# Side-chain changes in a minibinder designed against UPF0102 protein AL1_13060

The target is UPF0102 protein AL1_13060 from Rikenellaceae: MTAAAETGRAGERAATEYLRRAGYEICALNWRQGRYELDIVACREGVLHFVEVKTRRSGSLTPPEAAATQRKFRALSRAAACYLRTVGWEGEVQFDLAAAEAAADGSVRVELIENALEYNW

The starting design is a 65-residue helical minibinder: RERIRRLFRRAFEEAIGSPGSFNSFFKFFVKKLATVPDDDEQDEFFDIFDEFRDLFIERRRRRRQ

The site on the target spans helices, strands and loops. Phe73, Phe95 and Leu117 form a hydrophobic patch, with Ala81, Leu84 and Trp121 offering further nonpolar surface. Charge comes from the target's Arg35, Arg74, Arg78 and Arg85, and from Glu90, Glu92 and Glu118. The binder's second helix lies on the patch, while its third supplies phenylalanines and acidic partners for the arginines.

All structures and changes in binding described here are computed, and none is measured. Mutations are always in the binder, and each step starts from the best design so far. Residues numbered above 65 belong to the target; lower numbers are the binder's unless stated otherwise.

## 1. Positions 39 and 50

After mutation of Asp39 to Glu and Asp50 to His, the predicted affinity is about the same. Glu39, in the third helix, keeps the salt bridge to target Arg35 and the hydrogen bond to target Tyr36. His50 trades a salt bridge with Arg74 for contact with Phe73, but Asp43 takes up that arginine, which may offset the loss. The starting design is retained.

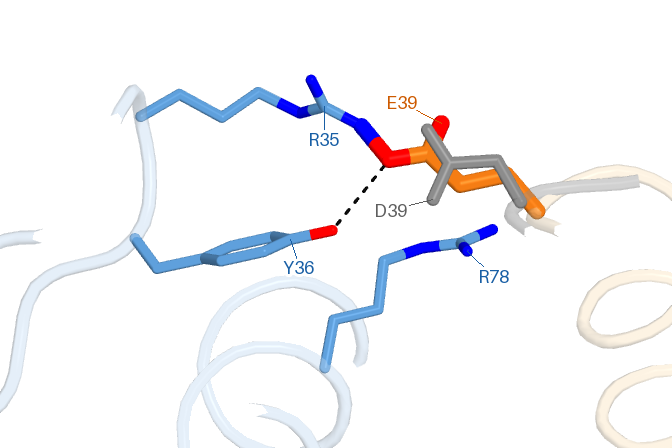
Asp39 to Glu, with the old side chain in gray, the new one in orange, and target Arg35, Tyr36 and Arg78 in blue. These views use one predicted model apiece and draw its polar contacts as dashes; a bond that most other predictions lack is treated as absent in the text.

## 2. Positions 21 and 39

The Ser21 to Ala, Asp39 to Glu variant is predicted to engage the target more strongly than the starting design. Residue 21 only grazes Glu118 in either form, and Glu39 keeps the partners of Asp39, so the contacts do not explain the gain. Alanine may stabilize the beginning of the second helix, although its effect is not isolated. Both mutations are carried forward.

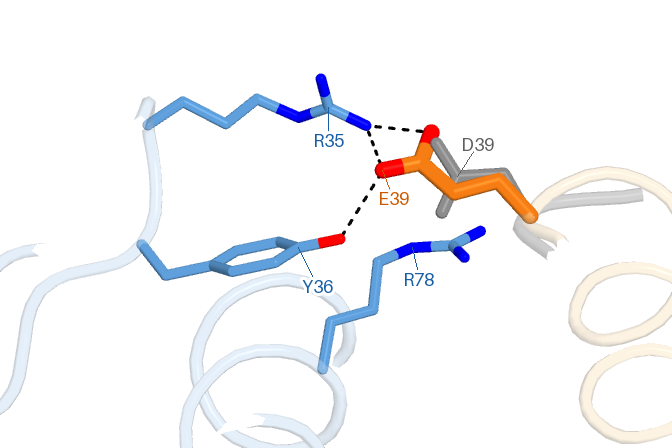
Asp39 to Glu beside target Arg35, Tyr36 and Arg78.

## 3. Positions 9, 45 and 49

Predicted affinity for the Arg9 to Glu, Phe45 to Gln, Phe49 to Tyr variant goes down. Tyr49 still meets Phe73 and also reaches Trp121, while positions 9 and 45 have no lasting target contact. Elsewhere, Phe22 and Asn23 lose their backbone hydrogen bonds to Glu118. Phe45 may support the binder's own fold, in which case a polar replacement could disturb the interface indirectly. The mutations are dropped.

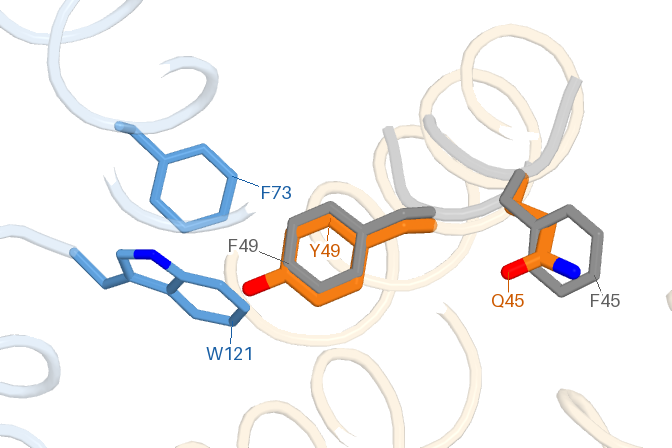
Phe49 to Tyr and Phe45 to Gln, with target Phe73 and Trp121.

## 4. Positions 33 and 35

With Leu33 changed to Met and Thr35 to Lys, the modelled affinity is lower. Near the end of the second helix, Met33 keeps leucine's contacts with Ser77 and Ala81 and adds Arg78. Lys35 forms a salt bridge to Glu90 where threonine had no steady partner. These added contacts leave the decline unexplained, and the pair is not kept.

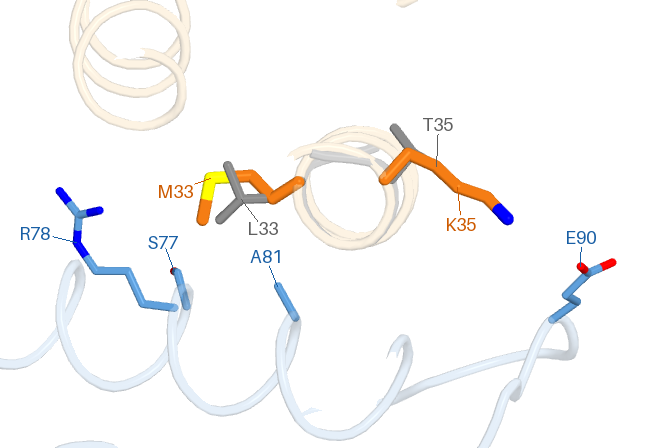
Leu33 to Met and Thr35 to Lys, with target Ser77, Arg78, Ala81 and Glu90.

## 5. Positions 22 and 26

The Phe22 to Leu, Phe26 to Tyr variant is expected to bind about as strongly as the best design so far. Tyr26 preserves the ring's packing in the hydrophobic patch and adds a hydrogen bond to Ser77. The smaller Leu22 only brushes Leu117 and Glu118, and it loses Trp121, as do Phe56, Ile57 and Arg60. Gain and loss may cancel, and neither mutation is adopted.

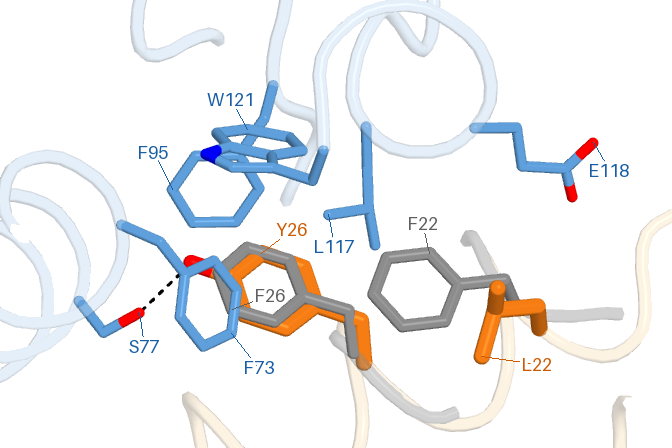
Phe26 to Tyr and Phe22 to Leu among target Phe73, Ser77, Phe95, Leu117, Glu118 and Trp121.

## 6. Positions 29, 33 and 36

Predicted affinity for the Phe29 to Leu, Leu33 to Met, Val36 to Thr variant stays about the same. Position 29 gives up only a marginal contact with Ser77, and Met33 exchanges Ala81 for Arg78. The backbones of Met33 and the loop residue Thr36 now hydrogen-bond to Arg85 in place of Ala34, suggesting that contacts are merely redistributed. The best design so far is unchanged.

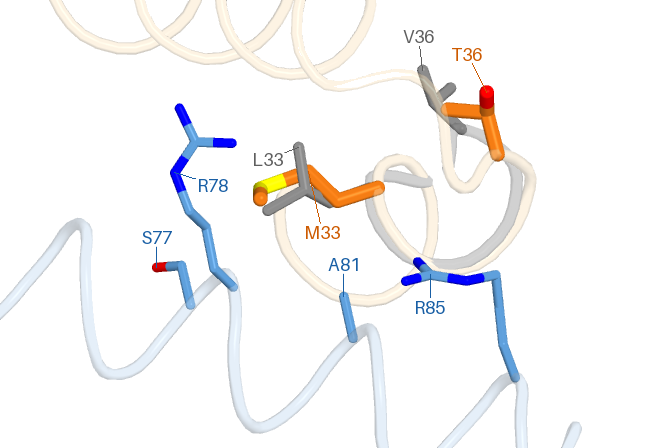
Leu33 to Met and Val36 to Thr, with target Ser77, Arg78, Ala81 and Arg85.

## 7. Positions 34 and 49

After mutation of Ala34 to Ser and Phe49 to Gln, the computed affinity is lower. Ser34 keeps alanine's contacts but brings a hydroxyl to the nonpolar Ala81 and Leu84. Gln49 scarcely reaches Phe73, against which the old ring rested, and backbone bonds to Glu118 are lost. Either polar replacement could be responsible, and both are discarded.

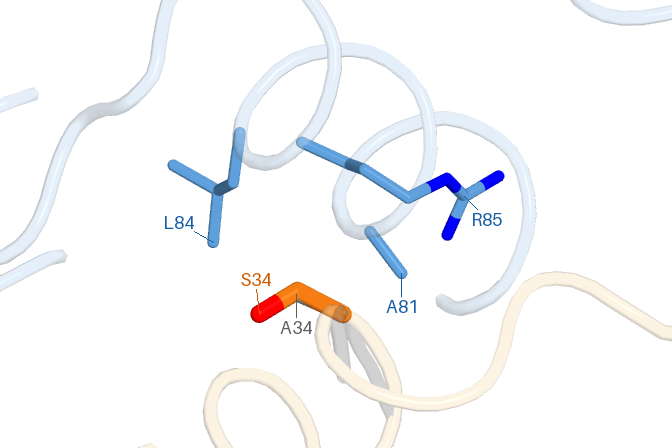
Ala34 to Ser beside target Ala81, Leu84 and Arg85.

## 8. Positions 34, 39 and 60

The Ala34 to Leu, Glu39 to Val, Arg60 to Ile variant is predicted to engage the target far less strongly than the best design so far. It cannot be placed reliably on the target, so only the old contacts offer clues. Leucine may be too bulky where Ala34 meets Ala81 and Leu84, valine cannot form a salt bridge with target Arg35, and Arg60 had rested on Trp121. None is kept.

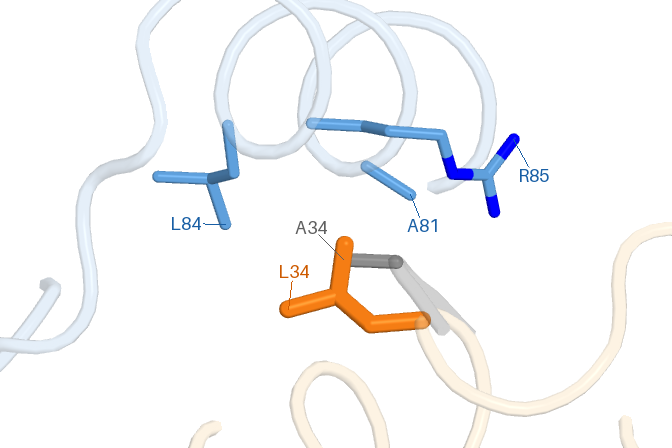
Ala34 to Leu, with target Ala81, Leu84 and Arg85.

## 9. Positions 33, 42 and 46

Predicted affinity for the Leu33 to Asn, Gln42 to Arg, Phe46 to Met variant falls. Asn33 and Met46 both lose the contact their predecessors made with Ser77. Gln42 had hydrogen-bonded to Arg78, whereas Arg42 puts a positive charge next to Arg85. Repulsion and thinner packing are both plausible causes, and the variant is set aside.

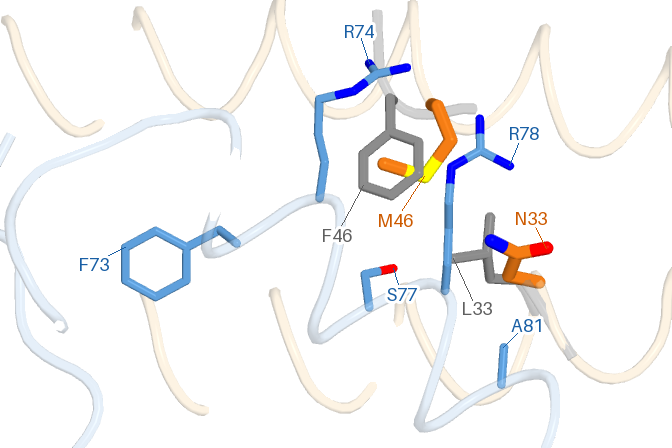
Phe46 to Met and Leu33 to Asn, with target Phe73, Arg74, Ser77, Arg78 and Ala81.

## 10. Positions 23 and 26

After mutation of Asn23 to Gln and Phe26 to Met, the expected affinity is essentially unchanged. Met26 loses Ser77 but still covers Phe73, Phe95 and Leu117, suggesting that a large, flexible hydrophobic side chain can stand in for the ring. Gln23 hydrogen-bonds to Glu118 and the backbone of Leu117, which may make up for contacts that Phe22 loses there. Neither is carried forward.

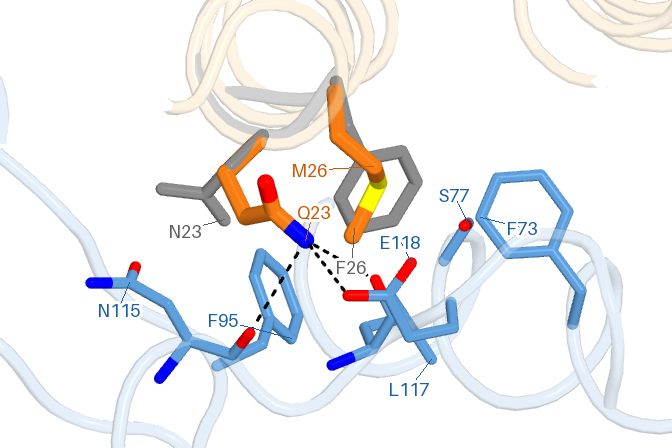
Phe26 to Met and Asn23 to Gln among target Phe73, Phe95, Asn115, Leu117 and Glu118.

## 11. Positions 22, 33 and 43

The Phe22 to Gln, Leu33 to Met, Asp43 to Tyr variant is modelled as binding less strongly than the best design so far. Gln22 retains Trp121 but releases Leu117 and Glu118, and Met33 moves from Ser77 and Ala81 to Arg78. The neutral Tyr43 cannot replace aspartate's salt bridge to Arg78. Lost charge pairing and lost packing may both contribute, and the mutations are dropped.

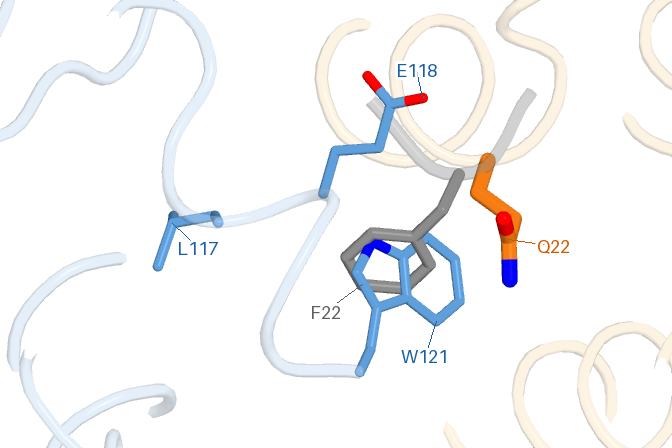
Phe22 to Gln beside target Leu117, Glu118 and Trp121.

## 12. Positions 20, 30 and 57

Predicted affinity for the Gly20 to Ala, Val30 to Ala, Ile57 to Thr variant drops sharply. Ala30 no longer reaches Ala80 and Phe95, probably leaving a gap, and Thr57 loses isoleucine's contact with Trp121. Gly20 hardly meets the target, but its flexibility may let the loop position Phe22 and Asn23, whose backbone bonds to Glu118 disappear. The effects cannot be separated, and nothing is retained.

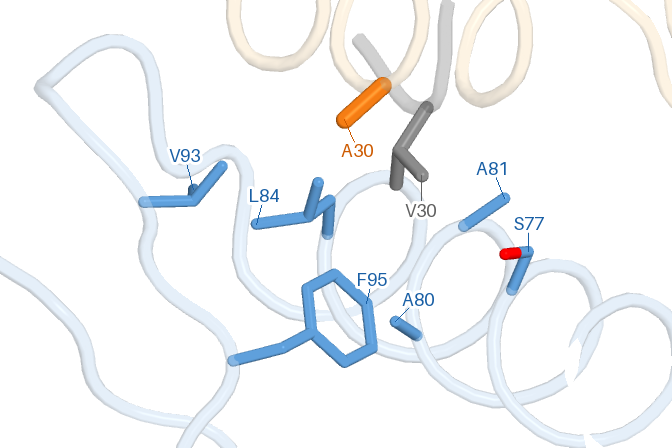
Val30 to Ala among target Ser77, Ala80, Ala81, Leu84, Val93 and Phe95.

## 13. Positions 27 and 29

With Lys27 changed to Asp and Phe29 to Thr, the computed affinity is about the same. Reversing the charge removes the salt bridge to Glu92, but Asp27 hydrogen-bonds to the backbone of Val93 in a target strand. Thr29 meets Phe73, whereas Phe29 only skimmed Ser77. The salt bridge appears replaceable in this setting, though the best design so far stays in place.

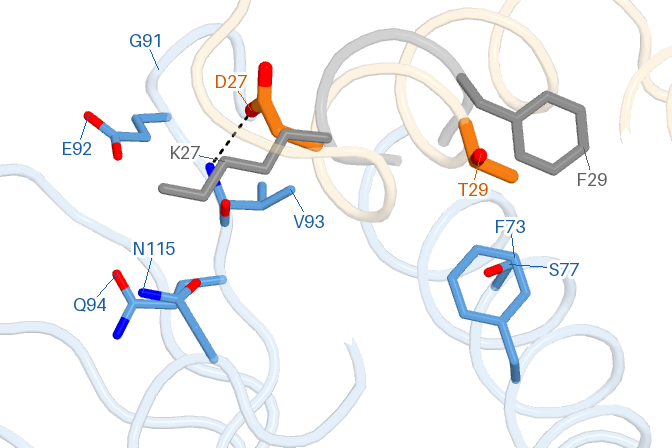
Lys27 to Asp and Phe29 to Thr, with target Phe73, Ser77, Glu92, Val93 and Gln94.

## 14. Positions 20, 31 and 49

The Gly20 to Arg, Lys31 to Arg, Phe49 to Glu variant is predicted to bind much less strongly than the best design so far. Arg31 preserves lysine's hydrogen bonds to the backbone of Glu90 and Gly91. Glu49 still contacts Phe73 but sets a charge against its nonpolar ring. Arg20 finds no steady partner, and the backbone bonds to Glu118 vanish, as in step 12. Positions 20 and 49 are the likelier causes; the whole set is discarded.

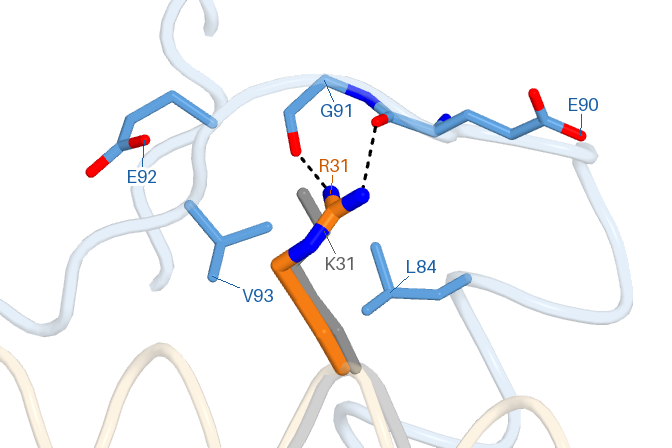
Lys31 to Arg beside target Leu84, Glu90, Gly91, Glu92 and Val93.

## 15. Positions 22, 23 and 57

Predicted affinity for the Phe22 to Asp, Asn23 to Arg, Ile57 to Leu variant goes down. Asp22 holds only Trp121, and its charge probably suits neither the nonpolar Leu117 nor the acidic Glu118. Arg23 stays against Asn115 and Glu118 without asparagine's backbone hydrogen bond, while Leu57 and Arg60 come away from Trp121. The variant is not adopted.

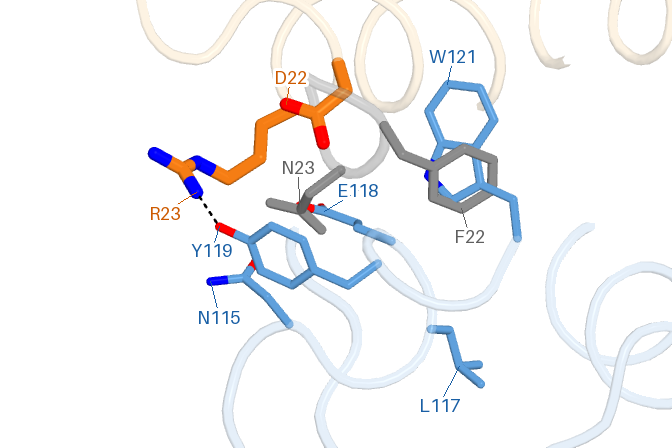
Asn23 to Arg and Phe22 to Asp, with target Asn115, Leu117, Glu118, Tyr119 and Trp121.

## 16. Positions 22, 29 and 39

After mutation of Phe22 to Leu, Phe29 to Leu and Glu39 to Asp, the modelled affinity is about the same. Leu22 keeps only Trp121 and the backbone bonds to Glu118 are lost, but Leu29 gains Phe73. Asp39 gives up target Tyr36 while pairing with target Arg35 and Arg78. As in step 5, leucine at 22 seems tolerable alongside new contacts elsewhere. These mutations are not kept.

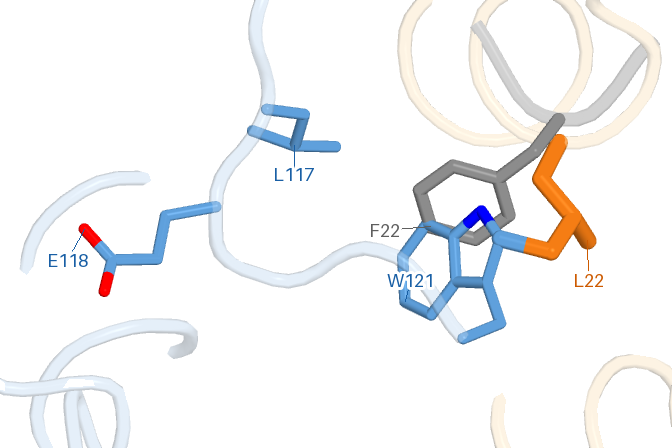
Phe22 to Leu beside target Leu117, Glu118 and Trp121.

## 17. Positions 23, 35 and 64

The Asn23 to Ser, Thr35 to Lys, Arg64 to Ala variant is predicted to engage the target more strongly than the best design so far. Ser23 keeps its backbone bond to Glu118 and adds hydrogen bonds to that residue's backbone and side chain. Lys35 pairs with Glu90, and position 64 stays clear of the target. The compact serine is a plausible source of the gain, since the same Lys35 salt bridge accompanies a decline in step 4, but no variant isolates it. All three are carried forward.

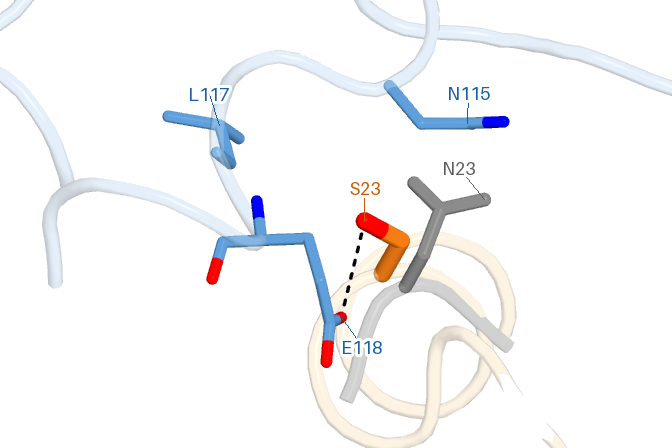
Asn23 to Ser beside target Asn115, Leu117 and Glu118.

## 18. Positions 33, 36 and 37

Predicted affinity for the Leu33 to Met, Val36 to Thr, Pro37 to Gly variant goes up. Met33 exchanges Ala81 for Arg78. Thr36, like valine, only grazes Arg85, and Gly37 loosens proline's contact there. Elsewhere, Lys27 gains Phe95, Phe29 gains Ser77, and Phe46 shifts from Ser77 and Arg78 to Gln70. Met33 and Thr36 bring no gain in step 6, so a more flexible loop may be letting the helices settle, although the accompanying mutations differ. All three are kept.

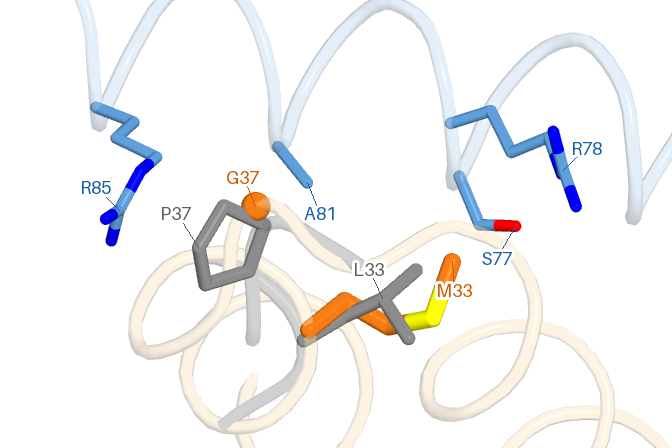
Leu33 to Met and Pro37 to Gly, with target Ser77, Arg78, Ala81 and Arg85.

## 19. Positions 11 and 26

After mutation of Ala11 to Glu and Phe26 to Pro, the predicted affinity is far lower. Phe26 had covered Phe73, Leu76, Ser77, Phe95 and Leu117, whereas proline reaches only Leu117 and Trp121. Lacking a backbone amide hydrogen, proline probably also distorts the second helix. Position 11, in the first helix, remains away from the target, though a charge there could disturb the fold. Both mutations are discarded.

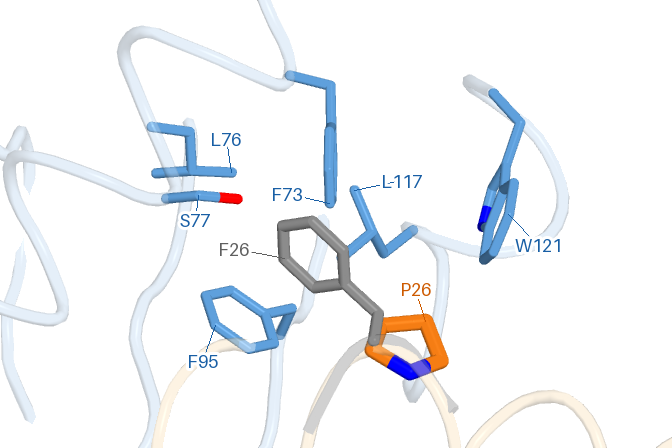
Phe26 to Pro among target Phe73, Leu76, Ser77, Phe95, Leu117 and Trp121.

## The final design

The best design overall comes from step 18: RERIRRLFRRAFEEAIGSPGAFSSFFKFFVKKMAKTGDEDEQDEFFDIFDEFRDLFIERRRRRAQ

It carries Ala21 and Glu39 from step 2, Ser23, Lys35 and Ala64 from step 17, and Met33, Thr36 and Gly37 from step 18. Its predicted binding is far stronger than that of the starting design, and its interface is modelled with confidence.

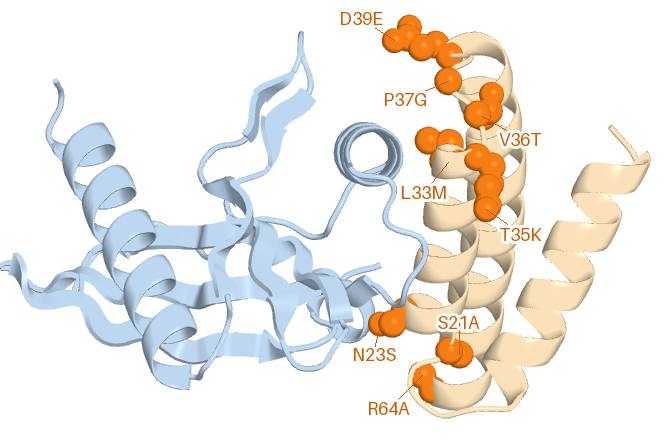
The final complex, with the target in pale blue, the binder in pale orange, and side chains that differ from the start as orange spheres.

## What the target wants from a binder

The predictions favor an intact helix that presents hydrophobic side chains to target Phe73, Phe95 and Leu117. Binder position 26 suits a large one, with Tyr and Met tolerated in place of Phe. Position 22 suits Phe or Leu, position 30 the bulk of Val, and position 34 a small Ala against Ala81 and Leu84. Position 33 takes Leu or Met, with results for Met depending on the accompanying mutations. On the third helix, Phe46 lies against Phe73, while Phe56, Ile57 and Arg60 cover Trp121.

Around this core, the favored design places a small hydrogen-bonding Ser23 at Glu118, and acidic residues at 39 and 43 opposite target Arg35, Arg74 and Arg78. It also has glycine in the loops at 20 and 37.

The predictions argue against proline at 26, shrinking Val30, enlarging Ala34, polar replacements for Phe22, Phe45 or Phe49, a positive charge at 42, and loss of Gly20. Each appears only together with other mutations, so these cautions are inferences. Added contacts alone do not ensure a higher predicted affinity, and residues that scarcely meet the target may still matter by holding the interface in position.